A phenylalanine, flanked by a glycine and a proline in a surface loop, stood at the centre of the site. It belonged to the target, a ubiquitin 3 binding protein But2 C-terminal domain-containing protein from Hypoxylaceae. A 93-residue minibinder with three helices gathered around this loop and reached onto the neighbouring strands.

Target sequence: MRFTPLTTTTLLAAAAAATQAATTACFEQAPSALGFPINFDITPTRPNAISFLVGAEHTGPCTLVAKFPAGYPITSTGSDLVNVTALDGPAQGALVGALRFRADGTTTVINSFVCADVMAYELAIAQGEGEVRFSEIQGAGLFMEVGDCF

Starting binder sequence: QLFDYRREYTDEEYELFDVQVYFRNGLISPEEFRRYVRENADLIRQLRRDAQEYRRFFARELATFTPFQRRIFEQQIENQREFFRTLERYLNQ

Predicted starting complex, target first:
């Protein structure tokens, strides 16, 4: 018994996959605000929750980042390490990162996931007494990078 | 469901959000902010009406929210209150 088409089919599938990967779009999405700026005021007794309405049509990657222009106002006292816990979407219930927010113009990658329709996170002071405050604006705060943005 | 509400904002609405944040953080003067509020008073009043409709729409369903949805909703309402607390002081002057 002789099978001829397997090699040709495998080659065509590989070429199609490579072409599709080269055309992947990306965009940046802010957390859902429902009409208002998000004010973060993270304390040991007041964790903050955010959500991203990414859309079911996106499969990934989805990369959670923090970024702030140099000199952007971030106020912190005491303990300023913030734990990030997934509340909905991939890794639900898990600690997915920890960071100190820095107004130095760099982008901090917190974690990367497969995308889901809704992705939500809790920000909490990791331990001890402390407070971290900042507001979300265009270009400053927490963002979801949807697609191959890196 | 809470997450079915997906509002797209205009460039003017995003600018208003940013300007209010800059004012709260001392990055623009009270005089500049008063002028901005007067120039955008109609937009601010429209947003206040939208906020009241949002609160009424979802208040009827609050008992059916999951704990997670309730947390998000309550935090969004607090953001709403803080936004208007700052702006309304200058709308009425």
């Amino acid at each position: 018994m002789r099978f001829t088409p397997l090699t040709t089919t495998t080659l065509l599938a590989a070429a199609a996959a490579a072409t599709q990967a080269a055309t992947t779009a990306c965009f940046e999405q802010a957390p859902s605000a429902l009409g208002f700026p998000i004010n973060f005021d993270i304390t040991p007794t007041r964790p903050n929750a955010i959500s991203f309405l990414v859309g079911a049509e996106h499969t990934g990657p989805c990369t959670l980042v923090a970024k702030f222009p140099a000199g952007y106002p971030i106020t912190s006292t005491g303990s300023d390490l913030v734990n990030v816990t997934a509340l909905d979407g991939p890794a639900q219930g898990a600690l997915v990162g920890a960071l100190r927010f820095r107004a130095d113009g760099t982008t901090t990658v917190i974690n990367s996931f497969v995308c889901a329709d809704v992705m939500a996170y809790e920000l909490a002071i990791a331990q001890g007494e402390g407070e971290v405050r900042f507001s979300e604006i265009q270009g400053a705060g927490l963002f979801m990078e949807v697609g191959d943005c890196f | 469901q809470l997450f079915d509400y997906r509002r797209e904002y205009t460039d003017e609405e995003y600018e208003l959000f940013d300007v209010q944040v800059y004012f709260r953080n001392g990055l623009i003067s009270p005089e500049e902010f008063r002028r901005y509020v007067r120039e955008n008073a109609d937009l601010i009043r429209q947003l206040r009406r939208d906020a009241q409709e949002y609160r009424r729409f979802f208040a009827r369903e609050l008992a059916t929210f999951t704990p997670f949805q309730r947390r998000i909703f309550e935090q969004q309402i607090e953001n709403q209150r803080e936004f208007f607390r700052t702006l309304e002081r200058y709308l009425n002057q």

All structures and binding effects described here were predicted by computation, and none should be taken as an experimental result. Each mutant was made from the best design so far, called the baseline, and compared with it.

When F83Y was introduced into the binder, the predicted complex was far weaker. In the starting design, F83 of helix 3 lay against the target's loop phenylalanine, F36, and the adjacent P37. Tyrosine adds only a hydroxyl, but that group needs room and a hydrogen-bond partner, which this nonpolar patch may have been unable to supply. The mutant could not be placed reliably on the target, and F83 was kept.

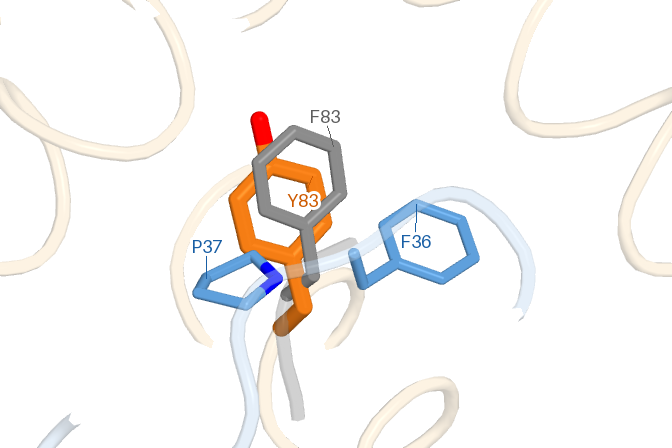
F83Y beside target F36 and P37, with the old side chain in gray, the new one in orange and target residues in blue. In every panel, a dashed line is a polar contact in that particular model; the text goes by what most predictions agree on, which may be fewer bonds.

The effect of D18N/F84Y on predicted binding was negative. Binder D18, in helix 1, had rested on target I137 and hydrogen-bonded to Q138, while F84, in helix 3, had touched target F36. The mutant lost a charge at one position and gained a hydroxyl at the other, and no dependable binding geometry emerged. Either substitution, or both, could have been responsible. Neither was retained.

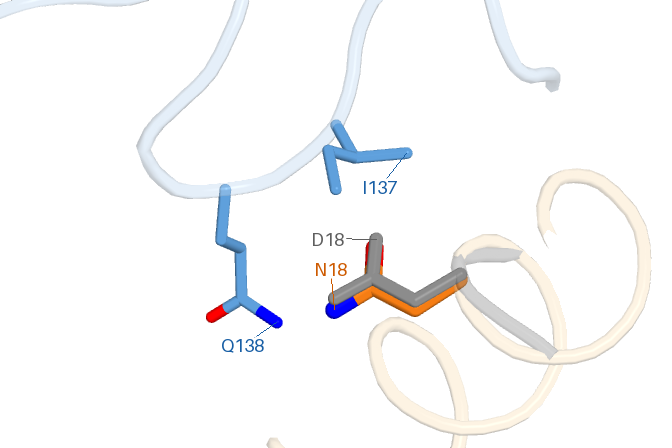
D18N near target I137 and Q138, with the mutant laid onto the earlier design's pose.

The binder was next altered by Y5Q, and its modelled grip on the target was greatly loosened. Y5, in the binder's N-terminal loop, had leaned on target L34. Glutamine is flexible and polar, so it may have been poorer at holding this loop against a nonpolar surface, although the mutant's placement was too uncertain to confirm that. The starting design remained the baseline.

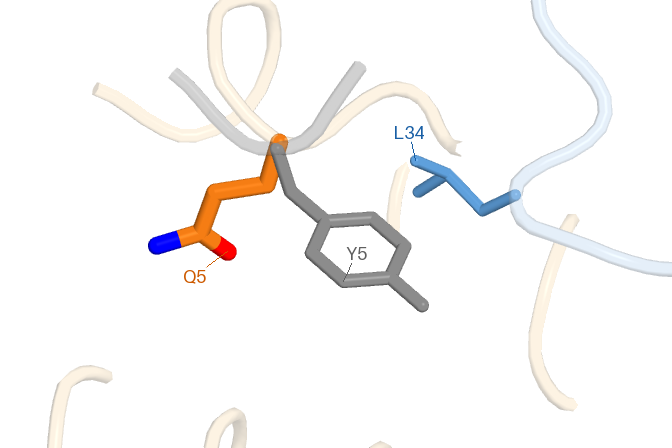
Y5Q near target L34, with the mutant laid onto the earlier design's pose.

With R24V, the binder ranked far below the baseline in predicted binding. From helix 1, R24 had formed hydrogen bonds with the target strand residues N39 and S135. Valine has neither the reach nor the side-chain donors for these bonds, and it is also less favourable in a helix. No trustworthy arrangement was found for the mutant, but the loss of this polar link was a plausible cause. Arginine stayed.

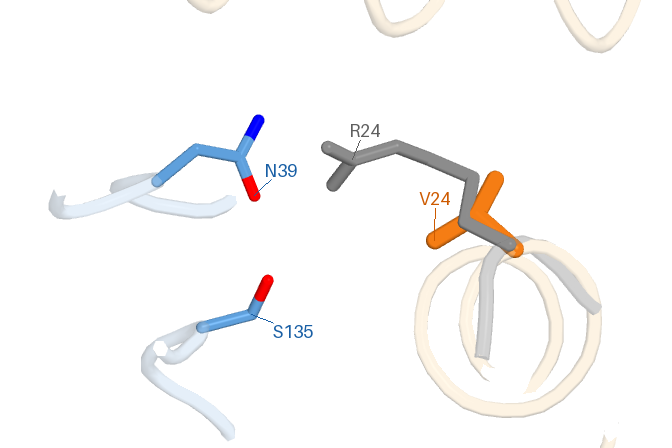
R24V with target N39 and S135.

N25F improved predicted binding. At the end of binder helix 1, asparagine had touched only target P73, whereas phenylalanine kept that contact and extended to T75, R133 and F134. The broad ring probably covered surface that the small amide had left open. The binder also shifted: its Y9 gained packing and a hydrogen bond with target F36, and its Y14 bonded to target Q138, while its F3 left target L53 and V118 and its Y5 left target L34. This mutant became the baseline.

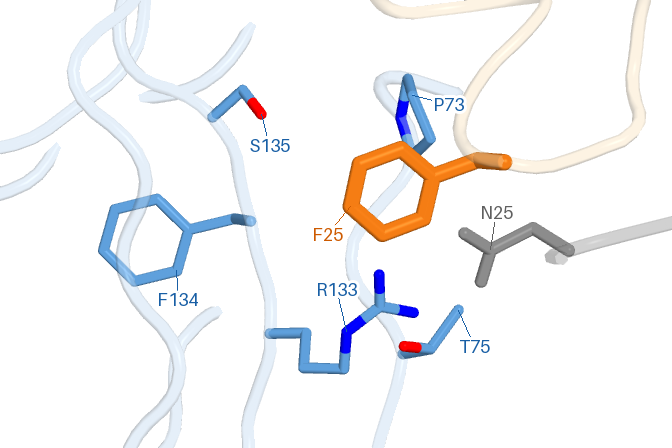
N25F with target P73, T75, R133, F134 and S135.

Benchmarked against the new baseline, the Q20Y mutant ranked higher for predicted binding. Glutamine in helix 1 had only grazed target P37. Tyrosine settled against that proline and hydrogen-bonded to target N39. Aromatic rings pack well on proline, and the hydroxyl can pair with a nearby amide, so both parts of the side chain seemed to suit the site. Q20Y was carried forward with N25F.

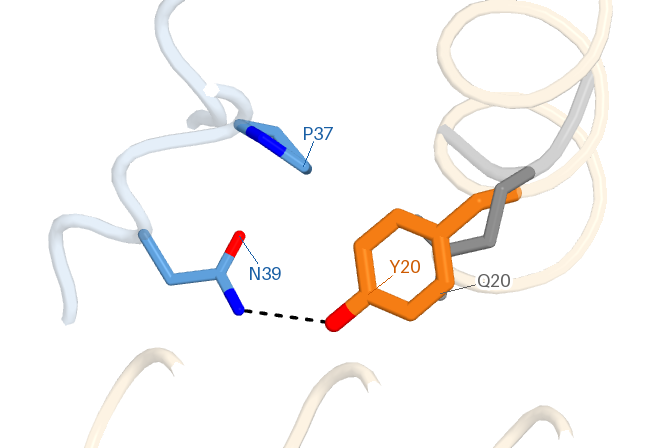
Q20Y with target P37 and N39.

When Q76N was introduced, the computed complex was about as tight as before. The shorter amide in helix 3 still lay against target A33 and L34, which may explain the tolerance. The binder moved, however, and lost the contacts of its Y5 with target A33, its Y9 with the backbone of target F36, and its Y54 with target L34, at no evident net cost. The baseline kept Q76.

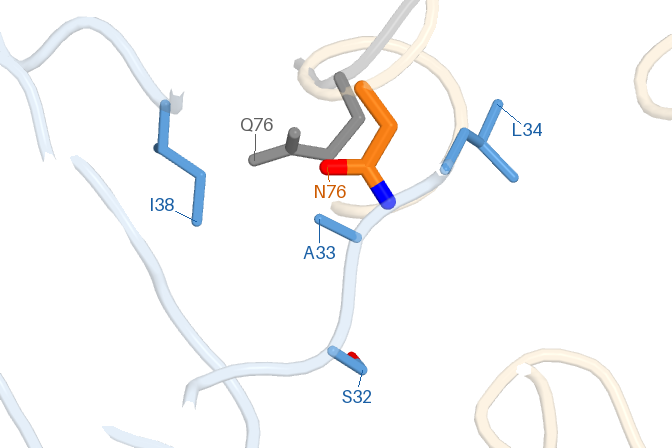
Q76N with target S32, A33, L34 and I38.

The effect of I72K/Q75M on modelled binding was strongly negative. In helix 3, I72 had covered target A49 and I50, and Q75 had hydrogen-bonded to the backbone of A49. In the shifted complex, lysine bonded instead to target S32 and S51, and methionine scarcely reached A49. The new hydrogen bonds apparently did not repay the loss of nonpolar packing and of a bond to the strand's backbone, though the two substitutions could not be judged separately. Both were dropped.

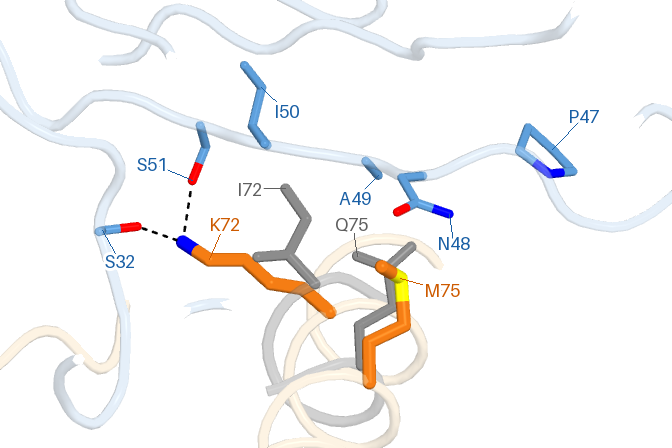
I72K/Q75M with target S32 and P47 through S51.

The binder was then altered by Y14M/F17Y, which left its predicted grip much as it was. In helix 1, Y14 had contacted target F36 and Q138, with a hydrogen bond to the latter, whereas methionine lay on target I137. The ring at binder position 17 kept target P37 but exchanged F36 for G35, whose backbone it hydrogen-bonded. As the binder shifted, its Y9 also gained contacts with target I137 and Q138. Gains and losses seemed to balance, and the baseline stood.

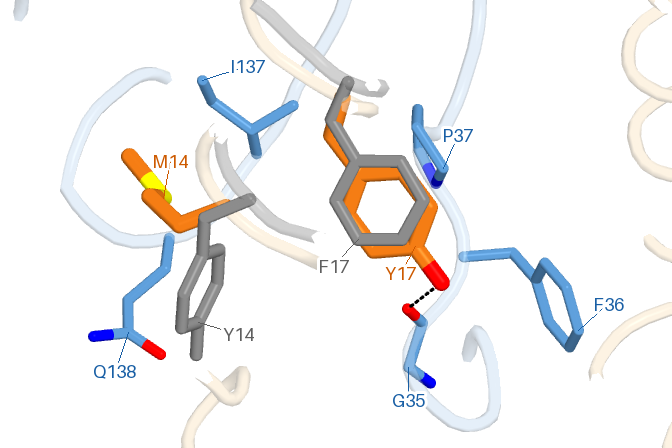
Y14M/F17Y with target G35, F36, P37, I137 and Q138.

With R6P/N79S, the binder ranked above the baseline in predicted affinity. R6, in the N-terminal loop, had only brushed the target, and proline made no lasting contact. In helix 3, serine preserved the hydrogen bonds of N79 to the backbone of target P37 and N39, although it gave up packing on I38 and a further bond to N39. Elsewhere, binder F3 and Y5 gained main-chain hydrogen bonds with the backbone of target A33. Proline restricts the chain and may have set up this pairing, but neither substitution was tested alone. Both entered the baseline.

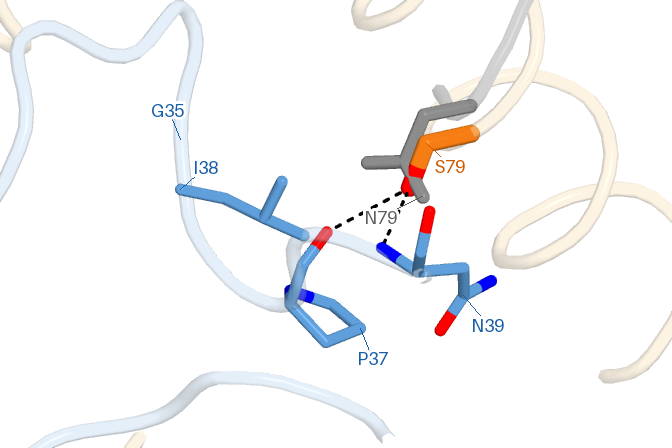
N79S with target G35, P37, I38 and N39.

Y5P/R71W had no appreciable effect on computed binding. Proline lacks a backbone NH, and binder position 5 lost its main-chain bond to target A33 along with its contact to L34, keeping G35. In helix 3, tryptophan gave up arginine's salt bridge to target E122 and its bond to the P47 backbone, but spread over P47, N48, A49, L87 and E122. Unlike glutamine earlier, proline was tolerated at position 5, perhaps because it is rigid and nonpolar, or because the surrounding binder had changed. The pair was not adopted.

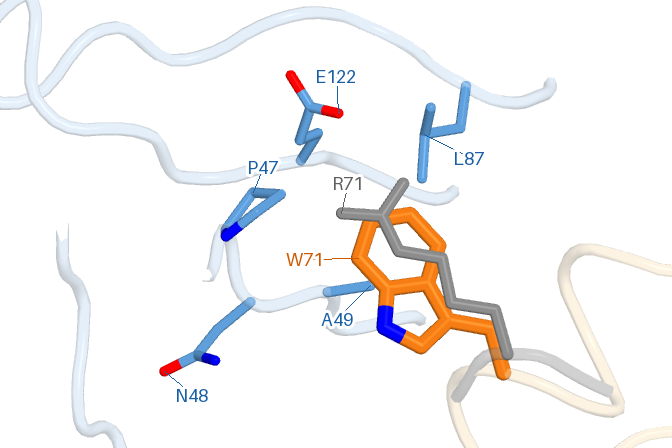
R71W, from Y5P/R71W, with target P47, N48, A49, L87 and E122.

Set against the baseline, the V21Y mutant ranked far lower for predicted binding. V21 in helix 1 had nestled among target Y72, P73 and S135, and the mutant found no well-defined position on the target. A space fitted to valine probably could not hold a tyrosine ring, even though binder positions 20 and 25 had benefited from aromatic groups. Valine was retained.

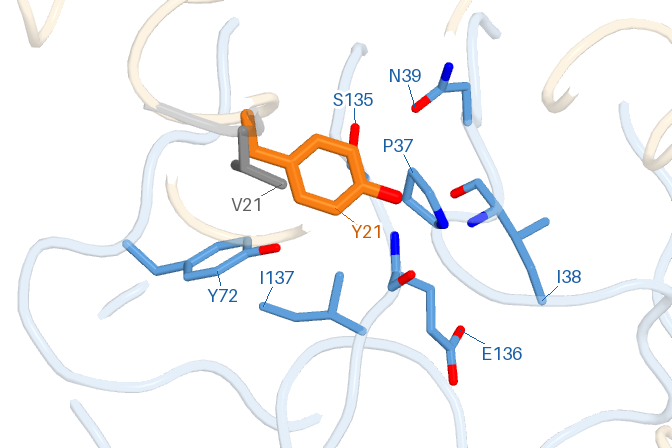
V21Y laid onto the earlier design's pose, with target residues including P37, Y72, S135 and I137.

When R71W was introduced alone, the predicted strength of the complex was essentially unchanged. Tryptophan again replaced the salt bridge and hydrogen bond with broad packing, here on target P47, N48, A49 and E122, while binder Y5 gained contacts with target A30, P31 and A33. The charge pair therefore seemed replaceable, and the result suggested that Y5P had also been roughly neutral in the double mutant. R71 remained in the baseline.

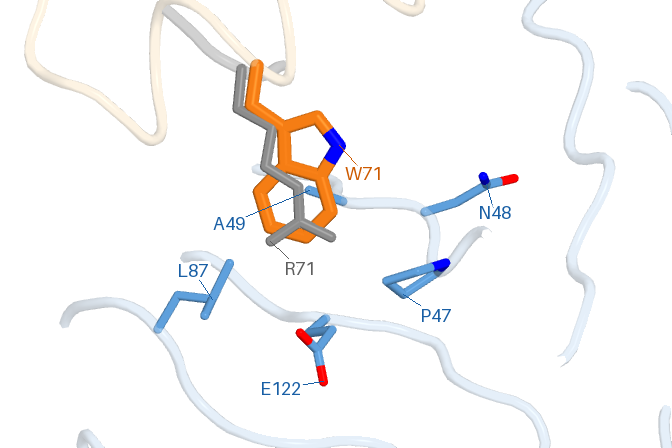
R71W with target P47, N48, A49, L87 and E122.

The effect of F17W/Y20R on predicted binding was severely negative. These neighbours on helix 1 had both covered target P37, with F17 also touching target F36 and Y20 bonding to target N39. Tryptophan may have been too bulky, or arginine may have removed a useful ring while placing a positive charge near binder R24. Without a reliable model of the complex or either single mutant, the cause stayed unresolved. The pair was discarded.

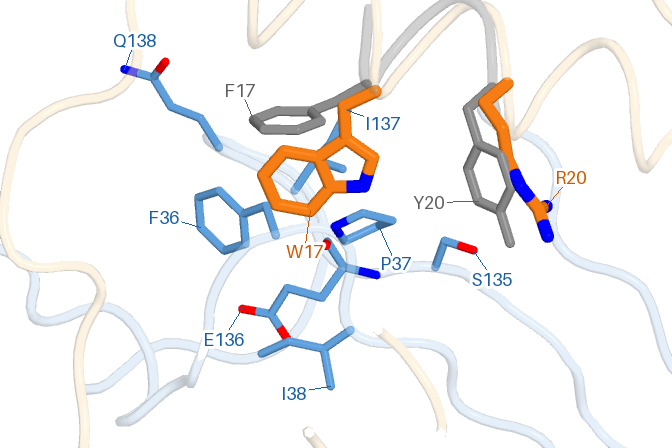
F17W/Y20R laid onto the earlier design's pose, with target F36 through I38 and S135 through Q138.

The binder was altered by Y14H, and its computed hold on the target stayed about the same. Tyrosine in helix 1 had touched target F36 and Q138. The smaller histidine lost F36 but stayed against Q138 and hydrogen-bonded to it. Together with the earlier mutant containing Y14M, this suggested a fairly permissive position. The baseline was unchanged.

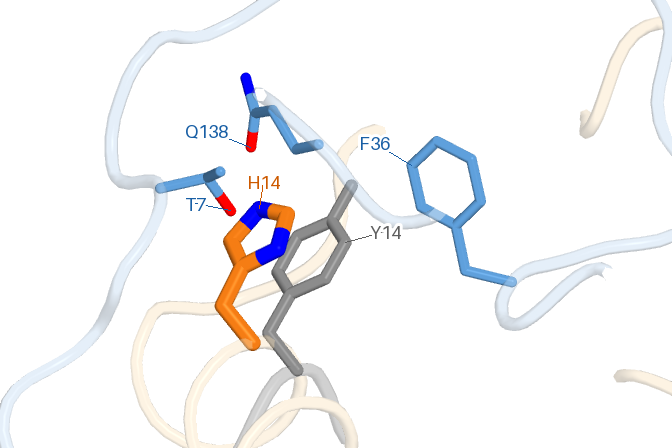
Y14H with target T7, F36 and Q138.

With D4I/E82D, the binder ranked alongside the baseline in predicted binding. Position 4 of the binder's N-terminal loop only skimmed the target near S32 and A33, whether it held aspartate or isoleucine. In helix 3, E82 had sat near the like charge of target D41, and the shorter aspartate made just a glancing contact with target N39. Both positions were probably too peripheral for these changes to matter, and neither substitution was kept.

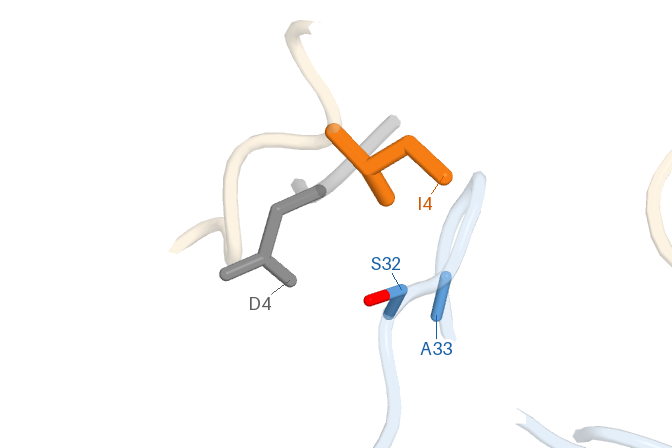
D4I near target S32 and A33, with the old binder laid onto the new pose.

F25W made no clear difference to predicted binding. At the end of helix 1, tryptophan preserved the packing on target P73, R133 and F134 and exchanged packing on T75 for a hydrogen bond to it. Meanwhile binder V21 lost contact with target S135, and binder R71 lost its bond to the backbone of target P47. Phenylalanine apparently already supplied what a ring could offer here, and it was retained.

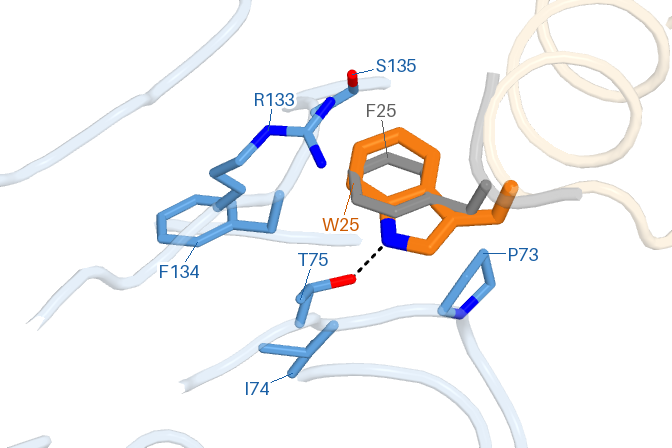
F25W with target P73 through T75 and R133 through S135.

The best design overall was thus R6P/Q20Y/N25F/N79S, which was predicted to bind far better than the starting design and had a confidently modelled interface.

Final binder sequence: QLFDYPREYTDEEYELFDVYVYFRFGLISPEEFRRYVRENADLIRQLRRDAQEYRRFFARELATFTPFQRRIFEQQIESQREFFRTLERYLNQ

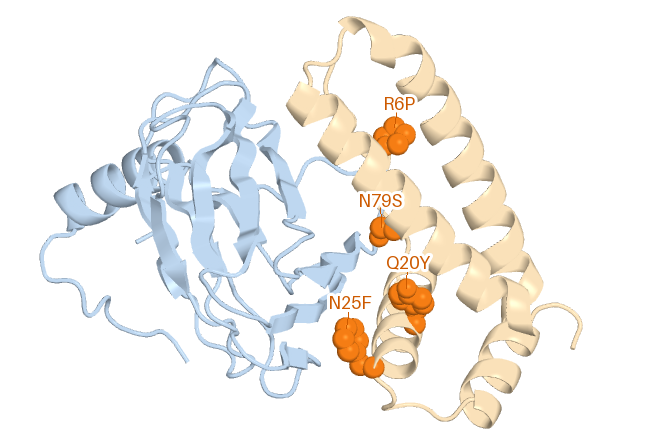
The whole final complex, with the target in pale blue, the binder in pale orange and side chains that differ from the start as orange spheres.

Taken together, the predictions favoured a binder that covered the target's L34 to P37 loop with aromatic side chains and met the adjoining backbone and strands with hydrogen bonds. Binder F17, Y20 and F83 surrounded target P37, with Y20 also bonding to target N39. Near target P73, the binder did best with a compact side chain at position 21 and a large aromatic one at 25, while a long, charged donor at 24 reached target D41 and S135. Helix 3 carried a nonpolar residue at 72 and polar residues at 75, 76 and 79 that bonded to the target's backbone. Proline at binder position 6 and serine at 79 were favoured as a pair, accompanied by main-chain pairing with target A33.

Binder positions 4, 14, 71, 76 and 82 tolerated the alternatives tried. The predictions argued against a hydroxyl on the ring at 83, a bulky ring at 21, a short nonpolar residue at 24 and glutamine at 5. They also disfavoured D18N/F84Y, I72K/Q75M and F17W/Y20R, each of which could be judged only as a pair.